Nanobody variants against a Cytophagia protein-tyrosine-phosphatase

Target, a protein-tyrosine-phosphatase from Cytophagia: MINVLFVCYGNICRSPVAEGVFRVLIDEAGLNEQIQADSAGTASFHIGQLPDRRTRENALEHGLTLSHRARRLIGEDLAQFDYFVAMDETNLEAIEKLNYRSTGLYTTDTIFLLREFDPDVSDQPNVPDPYYEGPEVFEEVYQICLRCCRQLLTYLVQQHNLNERKNARVNE

Starting nanobody, numbered sequentially like the target: QVQLVETGGGLVQPGGSLRLSCTASGFTSRLRDYTWYRQAPGKQRELVAVINVIIGLTNYTDSVRGRFTISRDNTKNMVYLQMNSLKPEDTAVYYCNVLYSSSWGQGTQVTVSS

Folding the sequences together gives this model.
Amino acid sequence: MINVLFVCYGNICRSPVAEGVFRVLIDEAGLNEQIQADSAGTASFHIGQLPDRRTRENALEHGLTLSHRARRLIGEDLAQFDYFVAMDETNLEAIEKLNYRSTGLYTTDTIFLLREFDPDVSDQPNVPDPYYEGPEVFEEVYQICLRCCRQLLTYLVQQHNLNERKNARVNE
Amino acid sequence: QVQLVETGGGLVQPGGSLRLSCTASGFTSRLRDYTWYRQAPGKQRELVAVINVIIGLTNYTDSVRGRFTISRDNTKNMVYLQMNSLKPEDTAVYYCNVLYSSSWGQGTQVTVSS
């Protein structure tokens, strides 16, 4: 089982979307028994909350229901997850610091920024934080998560020689 | 702080080739997301090519696609830009950078002149 953790600040606007999108892609590829996903935040302000209402509404427009409840990234996550995917550079730094404090080791091969997987030609390293923004930024977050999570899944399938079993789709 | 060194520039005729090298060093855990840029006199610095050396993802701006190849030496923290079929409009100072870096190297001059 490959365990993937998506990380942002509050765990309400960005990382739940990446988790939700990635879960759909895993299911469509028939990989539910080989890959699992979760998300967490670097802050405690929203623990126990569903994702932001605007995030949930935007995701639902794409047929995605988000039920994850916010939780804090903790040292135990470093032993339980194989891959850590940060939404922005500040989230990445928090993971790296936690990893160093918990293990005394640096690893860069399994800790990524989500936008390292962005197939678009860009030098933008961050998923924008939509919390103080309008609906267009929530949609931008969704689209970034979708295209990056497709590449992340492709990477994991290749890296681990996984067996895809595409599920039948009602709308295909 | 990241230190960036670009080498391999020079004067070349149209249709010629050059290979640029980028070495990044200093304190950072992110020496894997490399970007090549170029800046012609009086113009803004523009993106040319990107590579993530762990994931193996590469991409190019349209003006160089098919002519330039970004790659990494598997044994070193070095990234290359192979430039083939060079044109006068490729004349610029070429810079590399990495994710997290706000610093720039001196660049390396590429001049394509008949």
């Amino acid at each position: 089982m490959i365990n993937v953790l998506f990380v942002c600040y509050g765990n309400i606007c960005r990382s739940p979307v990446a988790e939700g999108v990635f879960r759909v892609l895993i299911d469509e590829a028939g990989l539910n028994e080989q890959i699992q996903a979760d998300s967490a935040g670097t802050a405690s302000f929203h623990i126990g909350q569903l994702p932001d209402r605007r995030t949930r509404e935007n995701a639902l427009e794409h047929g995605l229901t988000l039920s994850h409840r916010a939780r804090r990234l903790i040292g135990e996550d470093l032993a339980q997850f194989d891959y850590f995917v940060a939404m922005d550079e500040t989230n990445l730094e928090a993971i790296e610091k936690l990893n160093y404090r918990s293990t005394g080791l640096y690893t860069t091969d399994t800790i990524f920024l989500l936008r390292e997987f962005d197939p678009d030609v860009s030098d933008q390293p961050n998923v924008p934080d939509p919390y103080y923004e309008g609906p267009e930024v929530f949609e931008e977050v969704y689209q970034i998560c979708l295209r990056c999570c497709r590449q992340l899944l492709t990477y994991l399938v290749q890296q681990h020689n996984l067996n895809e079993r595409k599920n039948a789709r009602v709308n295909e | 702080q990241v230190q960036l060194v670009e080498t391999g520039g020079g004067l070349v005729q149209p249709g010629g080739s050059l290979r640029l090298s980028c070495t990044a060093s200093g304190f950072t855990s992110r020496l894997r997301d490399y970007t090549w840029y170029r800046q012609a006199p009086g113009k803004q610095r523009e993106l040319v090519a990107v590579i993530n050396v762990i994931i193996g993802l590469t991409n190019y701006t349209d003006s160089v696609r098919g002519r330039f190849t970004i790659s990494r030496d598997n044994t070193k923290n070095m990234v290359y830009l192979q430039m083939n079929s060079l044109k006068p409009e490729d004349t610029a100072v070429y810079y590399c950078n990495v994710l997290y870096s706000s610093s720039w190297g001196q660049g390396t001059q590429v001049t394509v002149s008949s």

All structures and effects described here were computed, and none was confirmed by experiment.

Asp33→Phe, in CDR1 of the starting nanobody, was predicted to weaken binding. Asp33 had lain against the target's Glu116, an unfavorable pairing of negative charges. Phenylalanine removed that charge, but the variant could not be placed reliably on the target, so its contacts offered no explanation. The starting design remained the reference.

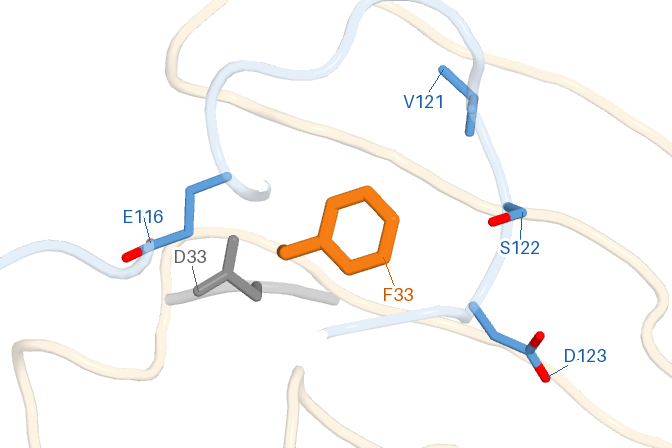
Asp33→Phe near target Glu116, Val121, Ser122 and Asp123, with the old side chain gray, the new one orange and target residues blue. Only one of the repeated predictions is pictured each time, with dashes for its possible hydrogen bonds; the text follows the consensus of the predictions, so the two can differ.

Asn52→Ser/Leu99→Tyr, in CDR2 and CDR3, was predicted to bind better and became the reference. Asn52 had hydrogen-bonded to the target's Glu116, whereas the shorter serine touched its Val121. Position 99 traded contact with target Leu113 and Pro125 for Leu92. The whole nanobody shifted, and Asp33 no longer pressed on Glu116, although their charges stayed close. The gain could not be divided between the two mutations.

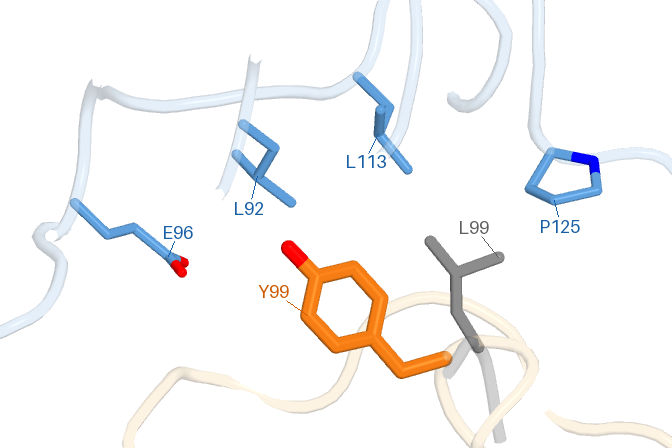
Leu99→Tyr with target Leu92, Glu96, Leu113 and Pro125.

With Ile55→Phe in CDR2, predicted affinity decreased sharply. Ile55 had rested on the target's Phe117 and Pro119, in a nonpolar contact suited to its compact, branched side chain. A rigid ring may have been too bulky there, though the modelled complex was too uncertain to show this.

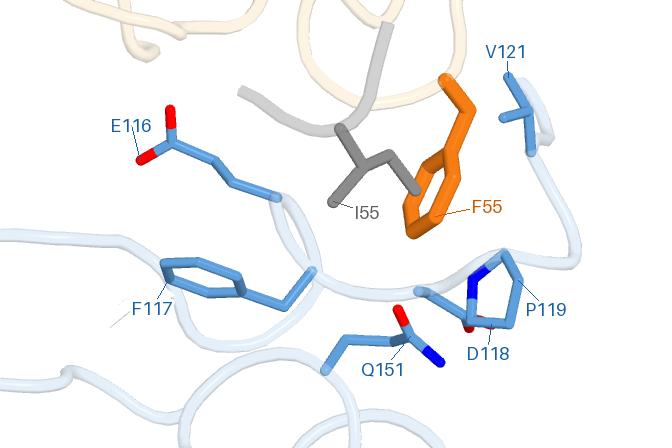
Ile55→Phe with target Glu116, Phe117, Asp118, Pro119, Val121 and Gln151.

Ile54→Gly/Tyr100→His was predicted to be very damaging. In the reference, Ile54 of CDR2 covered the target's Phe112, Glu116, Phe117 and Tyr155, and Tyr100 of CDR3 leaned on its Pro125. Glycine removed a hydrophobic side chain from a largely aromatic patch, and histidine offered a smaller, more polar ring. Either could have been responsible, and no dependable binding arrangement emerged.

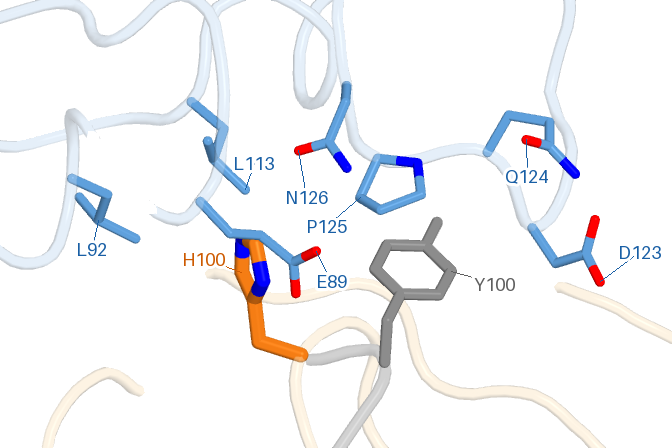
Tyr100→His, laid onto the reference's pose, with target residues including Glu89, Leu92, Leu113 and Pro125.

Arg32→Tyr/Asp33→Phe, both in CDR1, was predicted to strengthen binding and was carried forward. Arg32 had formed a salt bridge with the target's Glu116 and a hydrogen bond to its Ile111 backbone. In a shifted pose, Tyr32 lay against target Leu92 and Glu116 and hydrogen-bonded to Glu96. Phe33 replaced the repulsive aspartate with a ring touching target Arg115, Glu116, Val121 and Pro125. Since Asp33→Phe alone had been unfavorable in the starting design, its value probably depended on Tyr32, on the Ser52 and Tyr99 already present, or on both.

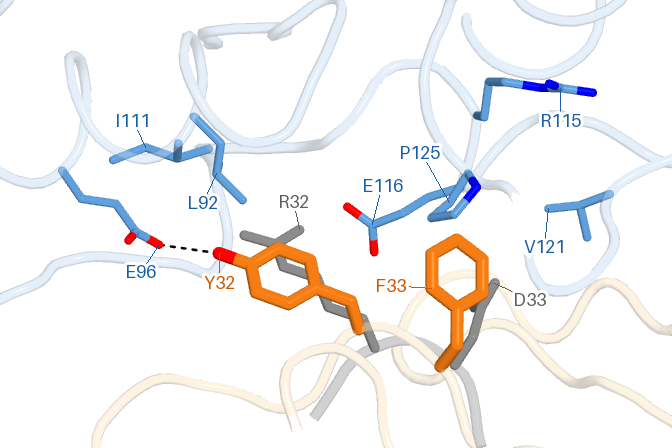
Arg32→Tyr/Asp33→Phe with target Leu92, Glu96, Ile111, Arg115, Glu116, Val121 and Pro125.

Predicted affinity increased with Ser29→Lys in CDR1, and this variant became the reference. Serine had only grazed the target's Glu96, while the longer, positively charged lysine formed a salt bridge with it. With no other contact changes of note, that charge pair was the likely source of the gain.

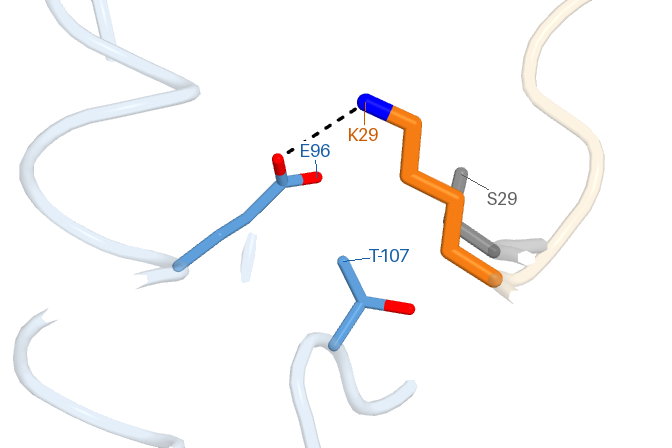
Ser29→Lys with target Glu96 and Thr107.

Phe33→His was predicted to bind much worse. Histidine gave up the phenyl ring's contacts with the target's Glu116, Val121 and Pro125 and only brushed Ser122. The nanobody's Lys29 and Tyr32 also lost their bonds to target Glu96. A smaller, polar ring appeared to fill this partly hydrophobic site poorly, with consequences along CDR1.

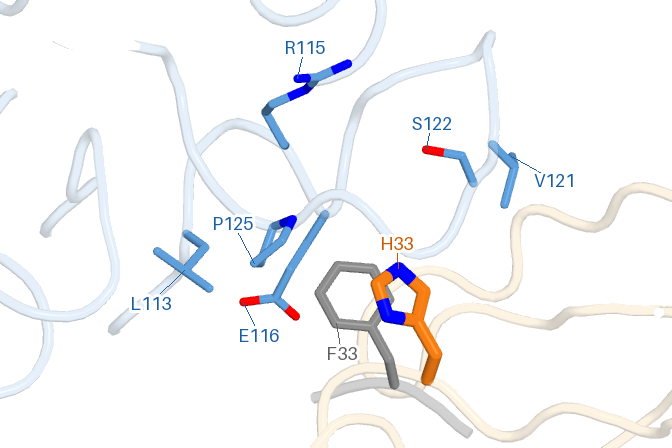
Phe33→His with target Leu113, Arg115, Glu116, Val121, Ser122 and Pro125.

Arg30→Tyr/Leu57→Lys was predicted to be very harmful. Arg30 in CDR1 had made a salt bridge with the target's Glu116 and hydrogen bonds to its Thr108 and Ile111 backbone, a combination tyrosine cannot supply. Leu57 in CDR2 had touched target Phe117, Pro119 and Gln151, a mostly nonpolar surface that seemed a poor home for a charge. The variant's position on the target was uncertain, and neither mutation could be singled out.

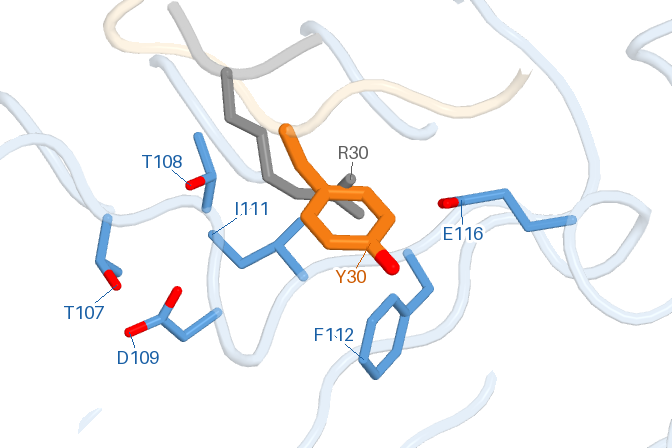
Arg30→Tyr with target Thr107, Thr108, Asp109, Ile111, Phe112 and Glu116.

Asn59→Ser in CDR2 was predicted to be tolerated, with essentially no change, and the reference kept asparagine. Asn59 had hydrogen-bonded to the backbone of the target's Asp120 and Val121. Serine simply touched Val121, as the nanobody's framework residues Leu47 and Thr61 now did too. Either the lost bonds contributed little or the new contacts made up for them.

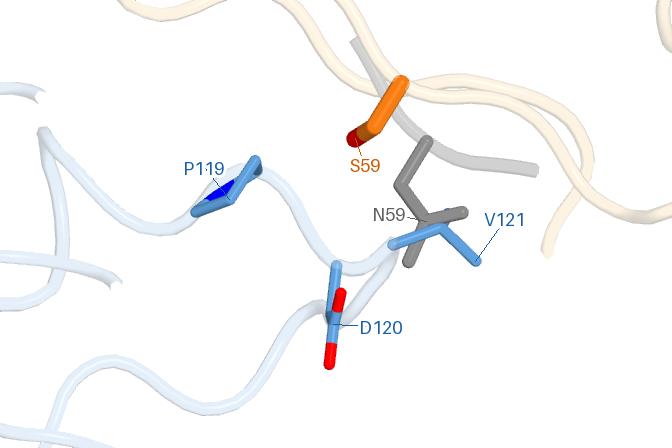
Asn59→Ser with target Pro119, Asp120 and Val121.

Arg30→Lys/Phe33→Asp was predicted to weaken binding greatly. Lysine kept the positive charge but lost arginine's salt bridge to target Glu116 and its backbone hydrogen bonds, making only faint contact with Thr108 and Phe112. Arginine's flat guanidinium group can serve several acceptors over a wider span, which may have mattered. However, Asp33 also abandoned the phenylalanine's contacts, scarcely reaching target Ser122, and the pose moved, so the loss could not be assigned to lysine alone.

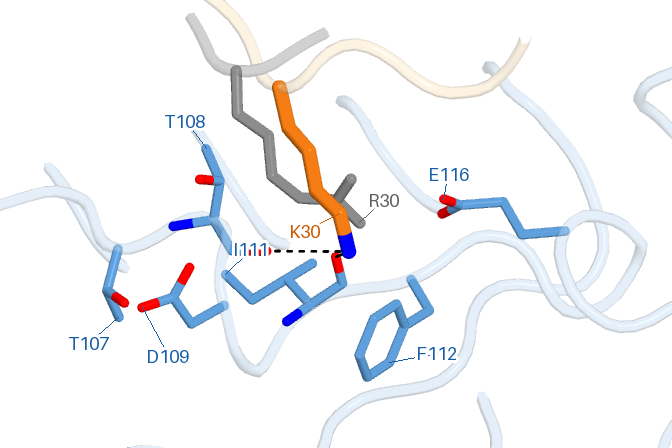
Arg30→Lys with target Thr107, Thr108, Asp109, Ile111, Phe112 and Glu116.

For Ser52→His, predicted affinity decreased steeply. Histidine kept serine's hydrogen bond to the target's Glu116 backbone and added one to the Asp118 backbone. Meanwhile, the nanobody's Lys29 and Tyr32 lost their bonds to target Glu96, and Arg30 lost its bond to target Thr108. Accommodating the larger side chain apparently cost more in CDR1 than it gained locally.

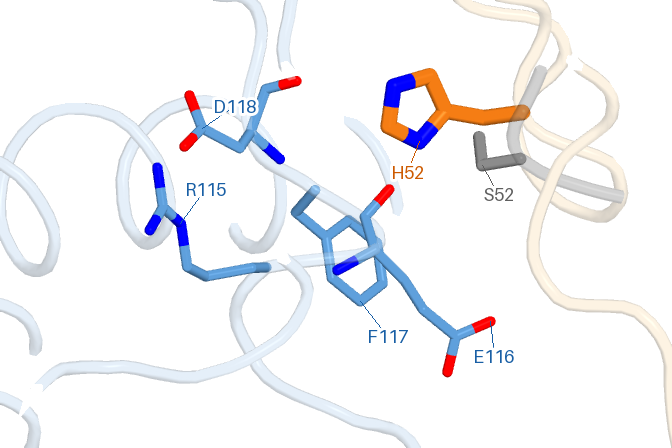
Ser52→His with target Arg115, Glu116, Phe117 and Asp118.

Ile54→Lys was predicted to bind worse. Lysine retained isoleucine's contacts with the target's Asp109 and Phe112 and added hydrogen bonds to the Thr108 and Ile111 backbone, which the nanobody's Arg30 already used. The pose shifted, Arg30 lost its bond to Thr108, and Lys29 and Tyr32 lost theirs to target Glu96. The two positive side chains may have competed for the same backbone oxygens.

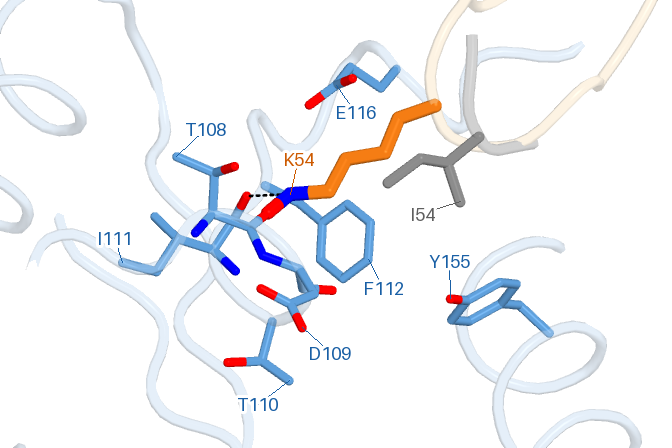
Ile54→Lys with target residues including Thr108, Asp109, Ile111 and Phe112.

Tyr32→Asn was predicted to be highly damaging. Asparagine still touched the target's Glu116 but lost the contact with Leu92 and the hydrogen bond to Glu96. The nanobody moved, and its Phe33 came away from target Pro125. Tyrosine's ring and distant hydroxyl seemed to span a gap that a short amide could not.

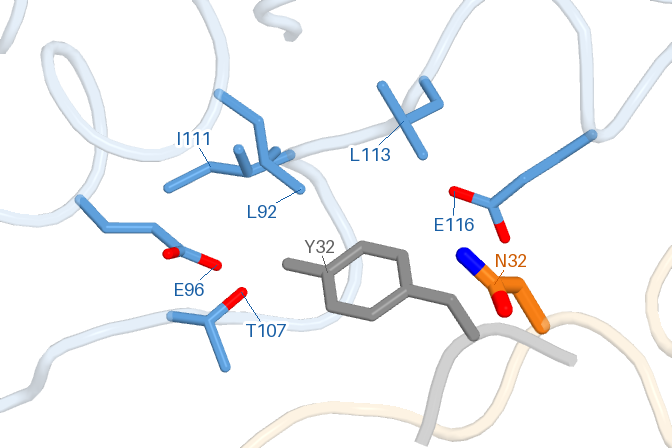
Tyr32→Asn with target Leu92, Glu96, Thr107, Ile111, Leu113 and Glu116.

Predicted affinity decreased with Phe33→Trp. The larger ring stayed on the target's Glu116 and Pro125 and reached Leu113 and Arg115, but left Val121. The nanobody's Leu47 lost contact with target Ser122 and Asp123, and Arg30 lost its bond to target Thr108. Together with the larger loss for histidine, this suggested a site that preferred a nonpolar ring of about phenylalanine's size.

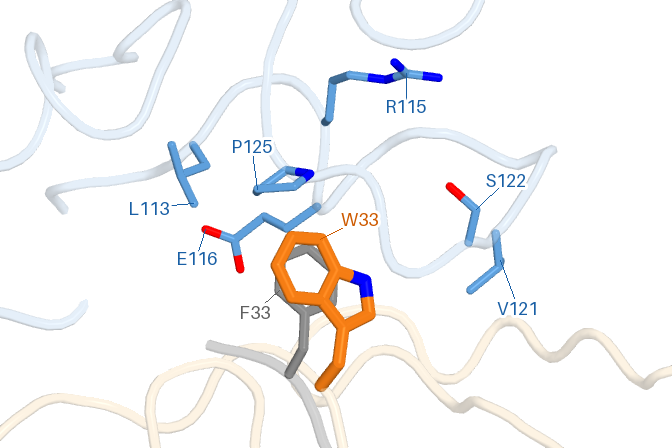
Phe33→Trp with target Leu113, Arg115, Glu116, Val121, Ser122 and Pro125.

Leu57→Gly was predicted to weaken binding substantially. Leucine's contacts with the target's Phe117, Pro119 and Gln151 gave way to a marginal one with Val121. The nanobody's Ile54 picked up contact with Phe117, evidently without compensating. Lost hydrophobic burial was a likely cause, and glycine may also have loosened CDR2.

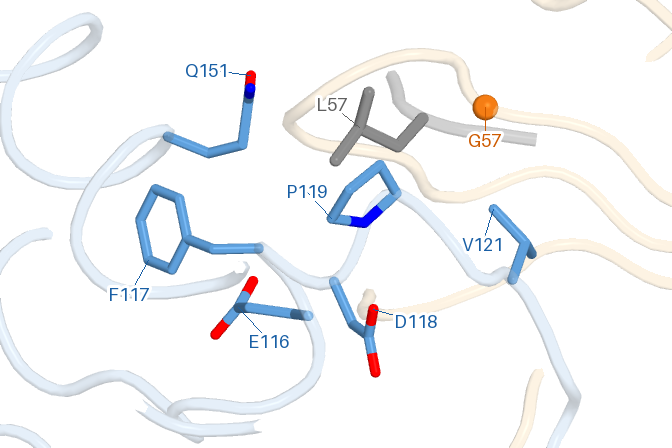
Leu57→Gly with target Glu116, Phe117, Asp118, Pro119, Val121 and Gln151.

Tyr99→Leu, a return to the starting residue, was predicted to bind far worse. In the current reference, Tyr99 hydrogen-bonded to the target's Glu89 and Asn126 while lying against Glu89, Leu113 and Pro125. Leucine, shorter and without a hydroxyl, kept only Pro125. This isolated the value of tyrosine in the present background, though not its share of the earlier gain alongside Ser52.

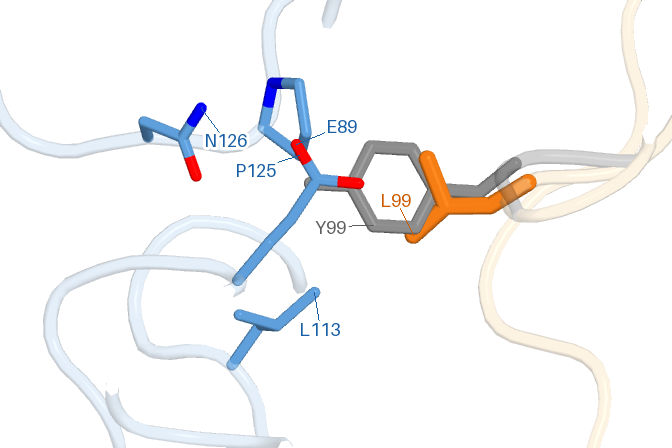
Tyr99→Leu with target Glu89, Leu113, Pro125 and Asn126.

Arg30→Gly/Tyr32→Trp was predicted to be severely harmful. Glycine removed the side chain that had bound the target's Glu116 and its Thr108 and Ile111 backbone. Tryptophan put a bulkier ring, with no hydroxyl, where tyrosine had touched target Leu92 and bonded to Glu96. No reliable complex was obtained, and the two effects could not be separated.

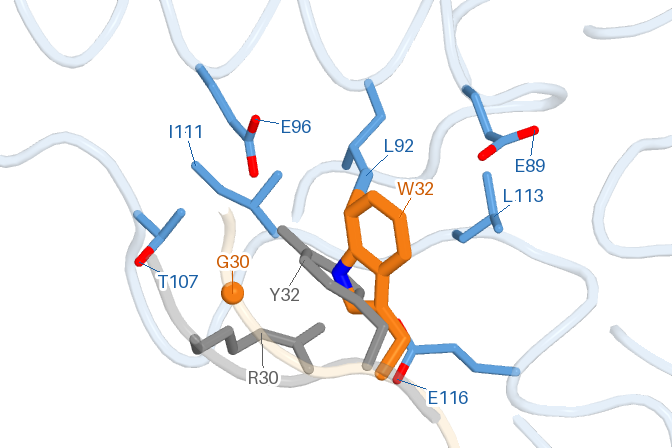
Arg30→Gly/Tyr32→Trp with target residues including Leu92, Glu96, Thr107, Ile111 and Glu116.

Asn59→Arg was predicted to be advantageous and became the reference. Arginine exchanged asparagine's hydrogen bonds to the target's Asp120 and Val121 backbone for one to the Asp118 backbone, and stretched along Pro119, Asp120 and Val121. The nanobody's Leu47 and Thr61 also met Val121, but they had done so with serine for no net gain. Arginine's reach, and perhaps its positive charge beside this acidic loop, was therefore the likelier explanation, although no salt bridge appeared.

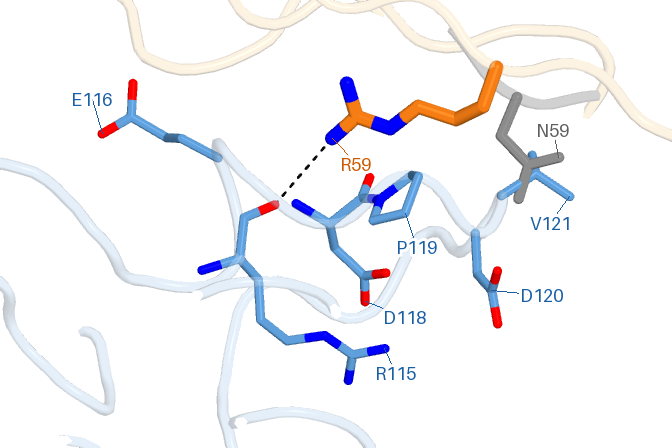
Asn59→Arg with target Arg115, Glu116, Asp118, Pro119, Asp120 and Val121.

The best design overall carried Ser29→Lys/Arg32→Tyr/Asp33→Phe/Asn52→Ser/Asn59→Arg/Leu99→Tyr. It was predicted to bind far better than the starting nanobody, with a confidently modelled interface.

Final nanobody: QVQLVETGGGLVQPGGSLRLSCTASGFTKRLYFYTWYRQAPGKQRELVAVISVIIGLTRYTDSVRGRFTISRDNTKNMVYLQMNSLKPEDTAVYYCNVYYSSSWGQGTQVTVSS

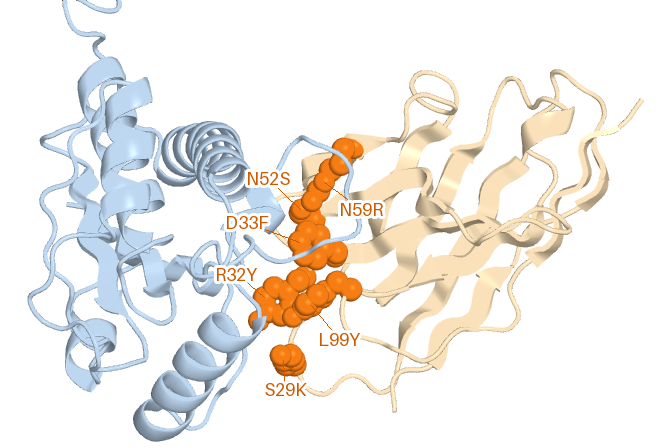
The final complex, with the target pale blue, the nanobody pale orange and the side chains that differ from the start as orange spheres.

Against this target, the predictions favored long, positive side chains beside acidic residues and exposed backbone. Nanobody Lys29 paired with the target's Glu96, and Arg59 followed its loop from Asp118 to Val121. Arg30 joined target Glu116 to the Thr108 and Ile111 backbone and appeared worth keeping, although it was only ever replaced alongside another mutation.

They also favored well-fitted aromatic rings. Nanobody Tyr32 and Tyr99 each combined contact with the target's Leu92, Leu113 or Pro125 with a hydroxyl able to reach a glutamate, Glu96 for Tyr32 and, in some models, Glu89 for Tyr99. With these in place, position 33 did best as phenylalanine, against target Arg115 and Glu116. In CDR2, the preference was for a small serine at 52 and aliphatic side chains at 54, 55 and 57, over the target's Phe112, Phe117 and Tyr155.

The predictions disfavored shrinking the side chains at nanobody positions 32, 33, 57 and 99, introducing larger rings at 33, 52 and 55, and placing a lysine at 54, near the backbone that Arg30 bound. Extra hydrogen bonds did not raise predicted affinity when they came at the expense of CDR1's hold on the target's Glu96 and Thr108.